# Side-chain swaps in a minibinder against 5-formyltetrahydrofolate cyclo-ligase

The target was 5-formyltetrahydrofolate cyclo-ligase from Enterococcus.

Target sequence: MTKQQLREQVLYALTRYSQTQEKHDEECHLGAKLLASPSFKQARSIGIYRSMAHEVDTWPIIQEALKTKQVSVPVVKQKRLVFQEIFPDTQYEKSNFGILEPMDAPEIVPETLDLLIVPGVAFTQSGKRLGYGGGYYDRFLTANAHTTISLAMQLQLVSEEILPIEAHDQRIQQILTV

Starting binder: SLKEFARGIAEQLRDAPPSDDEDQNRAVRNAVAAAERLAQVLENGDEENTPEATTDFIRAYLPFLAEKY

Folding the sequences together gives this model.
Amino acid sequence: MTKQQLREQVLYALTRYSQTQEKHDEECHLGAKLLASPSFKQARSIGIYRSMAHEVDTWPIIQEALKTKQVSVPVVKQKRLVFQEIFPDTQYEKSNFGILEPMDAPEIVPETLDLLIVPGVAFTQSGKRLGYGGGYYDRFLTANAHTTISLAMQLQLVSEEILPIEAHDQRIQQILTV
Amino acid sequence: SLKEFARGIAEQLRDAPPSDDEDQNRAVRNAVAAAERLAQVLENGDEENTPEATTDFIRAYLPFLAEKY
């Protein structure tokens, strides 16, 4: 099975799952587990993606983090992943891909991020991650050392054998599941 | 619902400003068409064609997800 075939298979399952009460229950439990974790509680500055409908809903996590922490969201600019600081009153606009991006948001220096919440299509228990294919997080993580957590729903967990590791792939330090 | 998800994606992509890259503009039109077909198949209760329409939508939409992350 190729990486692309695996992406399509998992995204197919996630798209159908996105309509279910089970998805809602699982993502709520994942959010609660993240908020209670020592890494999250200790972080002063976090990077976290604004989720799409097929992903774990990160918006409640972002809203809670904004009460006490510096929060930054990823944006792709000139083929690079940058993080832009957001605030409770930040306004958003749609990008050329129909994705919400913060308006007038300052870039942060990557070294200030204490914790990075990393998205993916699929994960292994050992911390391997299958991304969407753009390589943006792979390059960002190679250039920057961070504490990393990914939120994985059960259907995103795959066996080690079907997700081959490349020699220089960065592992996610913690794959959070419920 | 998946129907509403697909319609929402089609609407978001249609509302995006056009690009100078015609290959990108064509990819956007293809993704919109695939999303609308999935929504129509689901509206009609066409279970026979739902797997193919879903797969076509994922394949058309995945490149845009790759540009987000």

All structures and binding outcomes here were computed, and none was measured.

## Trial 1: Q12->L, P18->K and N44->D

Together, Q12->L, P18->K and N44->D left predicted binding about the same. In the binder's first helix, Q12 had only grazed target K94 and G98, whereas leucine lay along target S95 through G98. Binder positions 18, in a loop, and 44, in the second helix, had no lasting target contact before or after. The added contact brought no net gain, so the starting design remained the template, the best design so far.

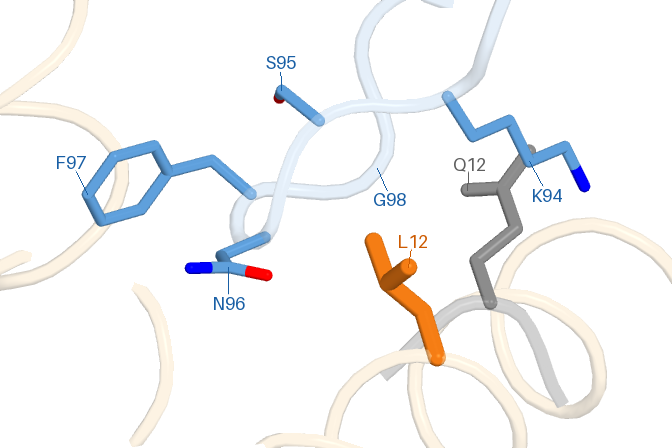
Q12->L beside target K94 through G98, with the old side chain gray, the new one orange and target residues blue. Each close-up shows one of several predicted models, with close polar atoms joined by dashes; the text goes by what most predictions agree on, which may be fewer bonds.

## Trial 2: L2->S and R59->K

The swaps L2->S and R59->K came out level with the template in the prediction and were not kept. Binder L2 had rested on target T15, while the smaller serine just brushed target Q19. In the binder's third helix, lysine still lay against target E8 but lacked arginine's salt bridge. Binder E67 also lost its hydrogen bond to target Y136. None of these interactions seemed indispensable.

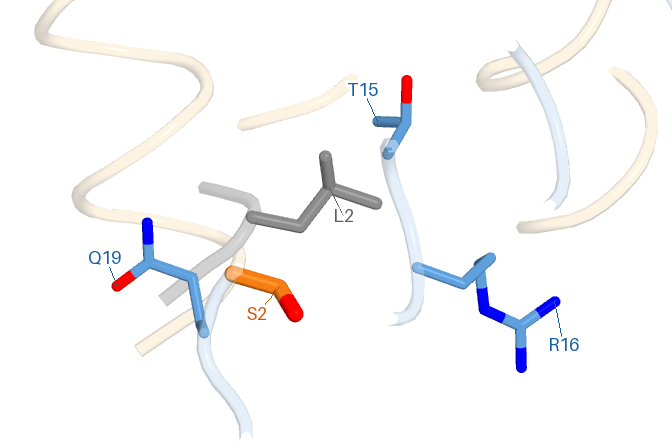
L2->S with target T15, R16 and Q19.

## Trial 3: S1->N and Y69->F

Predicted binding hardly moved with S1->N and Y69->F. The binder's terminal Y69 had sat among target Y49, E55, P119, Y132 and Y137, hydrogen-bonding to E55 and, backbone to backbone, to Y137. Phenylalanine, which has no hydroxyl, made neither bond and settled against target M52 and Y132. Binder N1 lost serine's faint contact with target Q19. An aromatic ring may have been enough at the tail, but the template stayed unchanged.

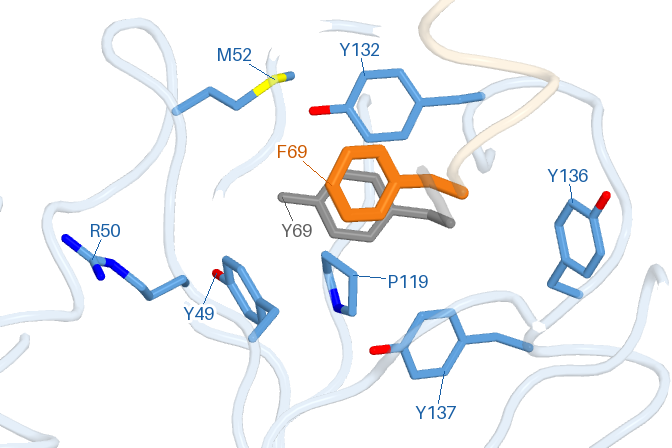
Y69->F among target Y49, R50, M52, P119, Y132, Y136 and Y137.

## Trial 4: Q40->D, D56->E and L62->F

Combining Q40->D, D56->E and L62->F made no real difference in the prediction, and the set was dropped. Binder positions 40 and 56 stayed clear of the target. On the third helix, L62 had touched target R7 and L11; phenylalanine kept L11 and reached H54 instead of R7, while binder L65 lost target M52. The larger hydrophobic group apparently just traded contacts.

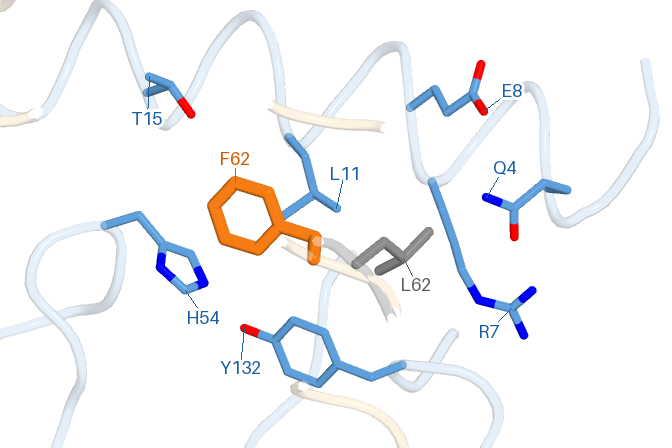
L62->F with nearby target residues, including R7, L11 and H54.

## Trial 5: I58->F

On its own, I58->F was predicted to weaken binding and was discarded. Isoleucine, in the binder's third helix, had fitted against target E8 and L11. The ring kept L11 but shifted toward target Y12 and T15, and neither it nor binder R59 nestled against E8 any longer. The extra bulk probably disturbed how the two helices met.

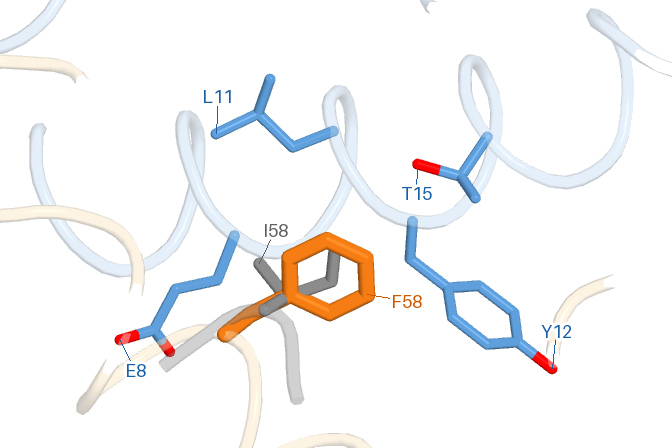
I58->F against target E8, L11, Y12 and T15.

## Trial 6: L13->M and L65->N

The pair L13->M and L65->N came out behind in the prediction and was set aside. Binder L13 had touched target F97, and binder L65 had been surrounded by target L11, M52, H54 and Y132. The variant could not be placed reliably, so its contacts were unknown. Putting a polar amide in that largely hydrophobic site seemed the likelier problem, although neither swap was tried alone.

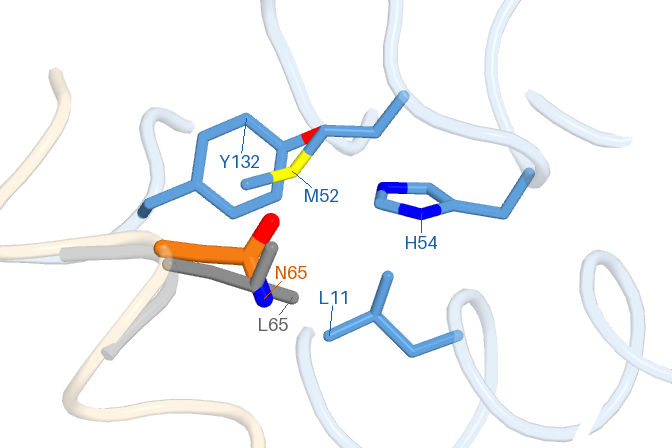
L65->N with target L11, M52, H54 and Y132.

## Trial 7: R59->F and F64->E

With R59->F and F64->E, the design fell far behind in the prediction, and the template stood. Binder R59 had formed a salt bridge with target E8, and binder F64 had leaned on target F97. No trustworthy bound arrangement emerged. A ring facing an acid and a charge facing a ring were both plausible mismatches, and either could have contributed.

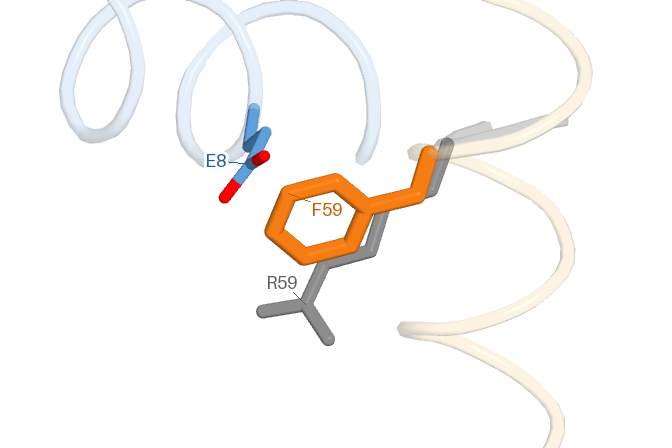
R59->F near target E8.

## Trial 8: S1->Y and Q12->Y

Introducing S1->Y and Q12->Y was predicted to weaken binding, so neither was kept. Both original residues had only skimmed the target. Binder Y1 now touched target A53 and hydrogen-bonded through its backbone to target Q19. Binder Y12 lay along target K94 to N96, bonding to the backbone of S95 and N96. Binder E67 lost its bond to target Y136, but that had also happened without penalty earlier. The contacts did not explain the decline.

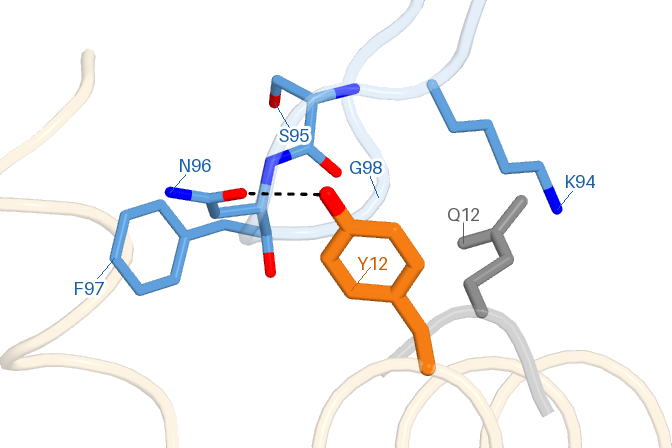
Q12->Y beside target K94 through G98.

## Trial 9: Q12->M, T54->V and E67->Q

The prediction was essentially unchanged by Q12->M, T54->V and E67->Q, and so was the template. Binder M12 lay more fully than glutamine against target N96, F97 and G98. Binder V54 kept threonine's contact with target Y12 and added T15. Binder Q67 stayed on target F97 and bonded to Y136 through its backbone. More hydrophobic contact again gave no net benefit.

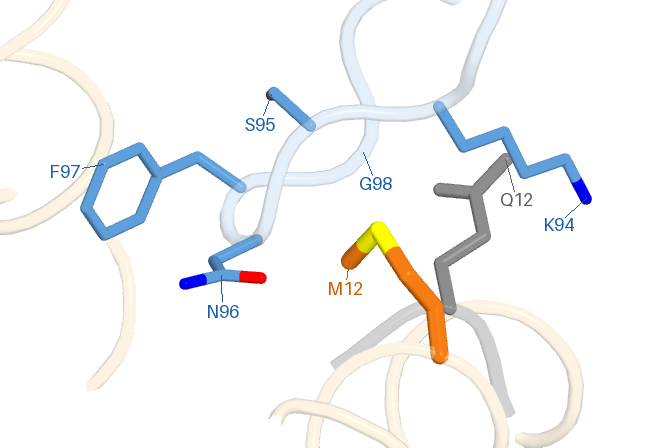
Q12->M beside target K94 through G98.

## Trial 10: K3->L

The single swap K3->L was predicted to strengthen binding greatly and gave a new template. Neither residue at this first-helix position made lasting contact with the target. Elsewhere, binder F5 gained contact with target S18, binder P17 reached target S95, and the backbone of binder Q12 bonded to target K94, while the bond from binder E67 to target Y136 disappeared. The effect was presumably indirect, perhaps through leucine steadying the helix or altering how it sat.

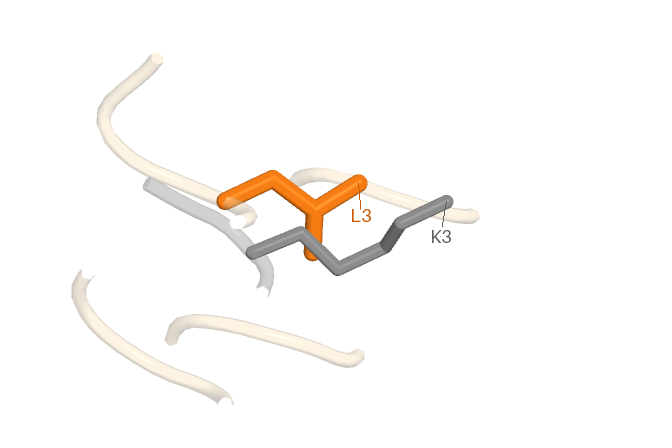
K3->L, with no target residue close enough to be drawn.

## Trial 11: I9->Q and Q12->L

On the new template, I9->Q with Q12->L came out far behind in the prediction and was rejected. Binder I9 had lightly touched target M52, which Q9 did not. Binder Q12 had hydrogen-bonded to target K94 and the backbone of G98, whereas leucine only grazed that stretch. Binder F5 also lost target S18 and H54, and binder P17 lost target S95, suggesting a loosening along the first helix and the loop after it.

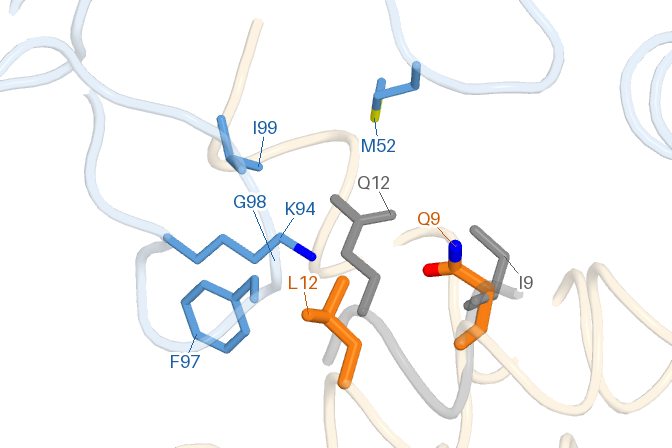
Q12->L and I9->Q with target M52, K94, F97, G98 and I99.

## Trial 12: Q12->L

Alone, Q12->L was predicted to weaken binding sharply and was not adopted. Leucine touched target N96 and F97, but glutamine's bonds to K94 and G98 were gone. Binder F5 came away from target T15, S18 and H54, although binder Y61 gained a bond to the backbone of target F97. In this template, glutamine probably helped hold the first helix in position, a role it had not shown in the starting design.

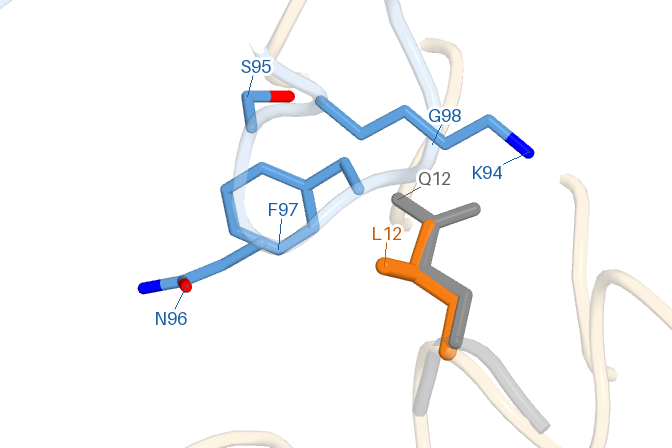
Q12->L beside target K94 through G98, with the old binder laid onto the new pose.

## Trial 13: R59->N

R59->N put the design far behind in the prediction, leaving the template in place. Binder R59 had both lain against target E8 and paired with its charge, and the asparagine variant had no dependable docked structure. Since lysine had been tolerated without the salt bridge, asparagine's short reach or poor helix-forming tendency may have mattered more than the lost charge pair.

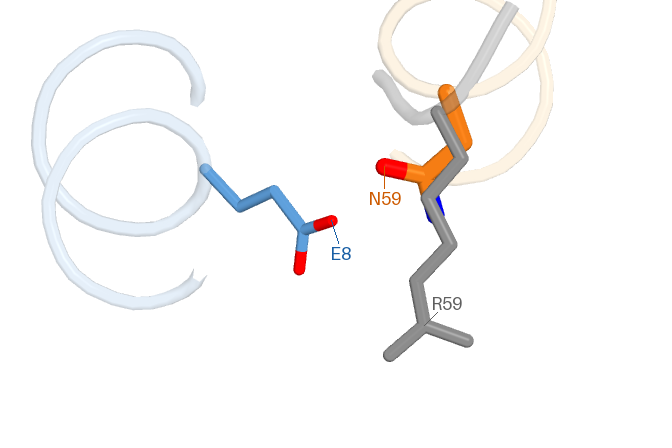
R59->N near target E8.

## Trial 14: V28->T

A large weakening of binding was predicted for V28->T, which was not kept. Valine, in the binder's second helix, had touched target F97; the similarly shaped but polar threonine made no stable target contact. Binder Q12 lost its bonds to target K94 and G98, and binder F5 lost target H54. Here the hydroxyl apparently replaced a useful hydrophobic contact without finding a target partner.

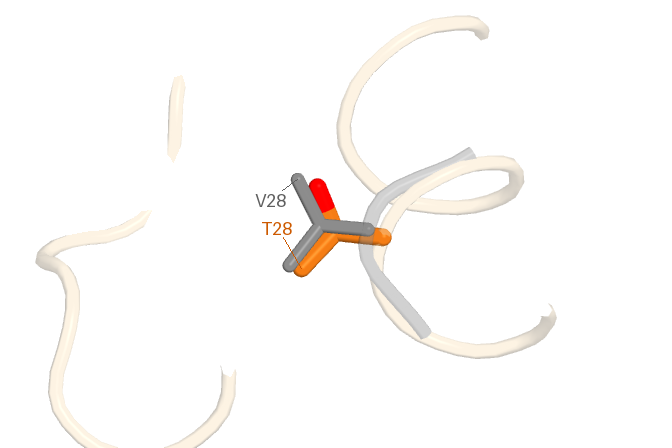
V28->T, with the old binder laid onto the new pose and no target residue near enough to draw.

## Trial 15: S1->P, A31->L and R59->Q

The combination of S1->P, A31->L and R59->Q came out ahead in the prediction and became the template. Binder position 1 still only skimmed the target, now at R16 and Q19, and position 31 in the second helix stayed out of contact. Binder Q59 gave up the salt bridge and just brushed target E8, while binder Q12 gained a bond to the backbone of target F97. No single swap could be credited, but position 59 evidently did not need a positive charge here.

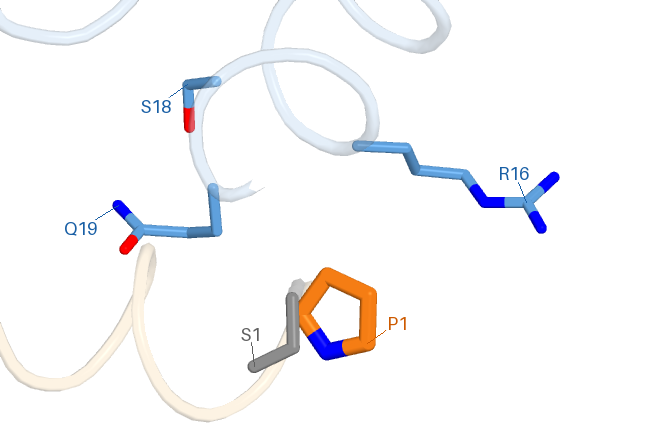
S1->P near target R16, S18 and Q19.

## Trial 16: D21->Y, Q24->V and L62->Y

Together, D21->Y, Q24->V and L62->Y were predicted to weaken binding severely and were discarded. Binder Y21, in the loop, lost aspartate's salt bridge to target K79. Binder V24 kept target F97 but could not reproduce glutamine's hydrogen bond to N96. Binder Y62 left target E8 and L11 and hydrogen-bonded to Q4 and R7. New bonds from the backbone of binder P17 and P18 to target N96 apparently did not make up for these losses, and the cost could not be assigned to one swap.

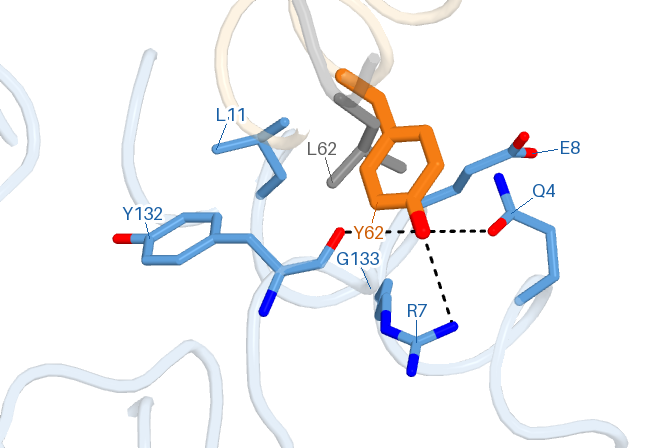
L62->Y with target Q4, R7, E8, L11, Y132 and G133.

## Trial 17: Q12->L and V28->T

Applied together, Q12->L and V28->T were predicted to strengthen binding, and both were kept. Binder L12 lost glutamine's bond to target F97 but retained its own backbone bond to K94 and its contact with G98. Where binder V28 had only grazed target N96 and F97, threonine hydrogen-bonded to both the side chain and backbone of N96. Binder P17 and N25 also gained bonds to that residue, as binder S19 and Q24 lost theirs.

Each swap had been strongly unfavorable alone on the previous template. This time threonine had a polar partner, which may explain the reversal, but the pairing and the changed template could not be separated as causes.

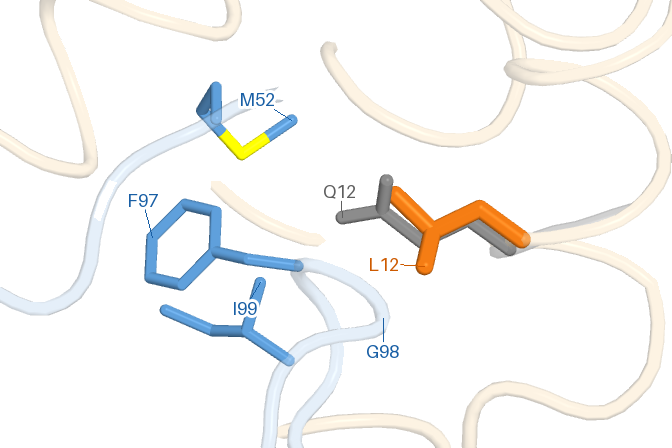
Q12->L with target M52, F97, G98 and I99.

## The final design

The design from trial 17 was the best overall, far ahead of the start in the prediction and with a confidently modelled interface. It carried S1->P, K3->L, Q12->L, V28->T, A31->L and R59->Q.

Final binder: PLLEFARGIAELLRDAPPSDDEDQNRATRNLVAAAERLAQVLENGDEENTPEATTDFIQAYLPFLAEKY

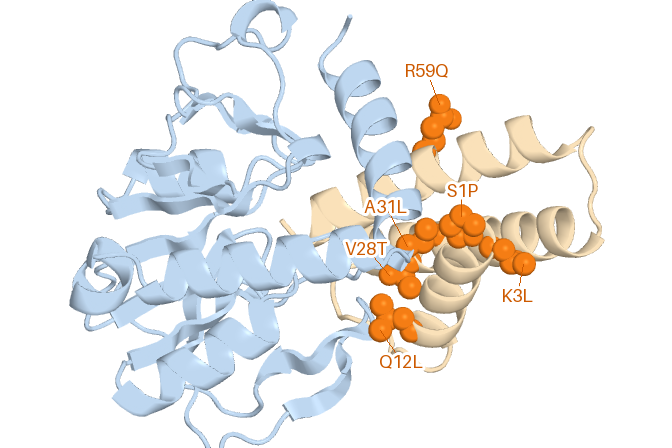
The whole final complex, with the target pale blue, the binder pale orange and side chains that differ from the start as orange spheres.

## What this target wants from a binder

The predictions favored a hydrophobic face on the binder's third helix, with I58, Y61, L62 and L65 gathered around target L11. Phenylalanine was unfavorable at 58 but tolerated at 62. Binder K68 bonded to the backbone of target R50, and Y69 sat near target Y132, where phenylalanine also served. At binder position 59, facing target E8, the longer polar residues arginine, lysine and glutamine were acceptable, while asparagine was not.

At the target's K94 to I99 stretch, the models favored hydrophobic cover for F97 from binder L13 and F64, plus hydrogen bonds to N96 from N25, T28 and the P17 backbone. Acidic binder residues D21, D23 and E67 paired with target K79, and binder F5 rested against target T15, S18, A53 and H54. Leucine at binder position 3 gave the clearest predicted gain without directly engaging the target.

The predictions argued for caution with polar residues at binder 64 and 65 and with removing the polar groups at 21 and 24, though those swaps were only tried in combinations. They favored L12 and T28 only together and in the later template, so neither should be transferred alone on the strength of that result.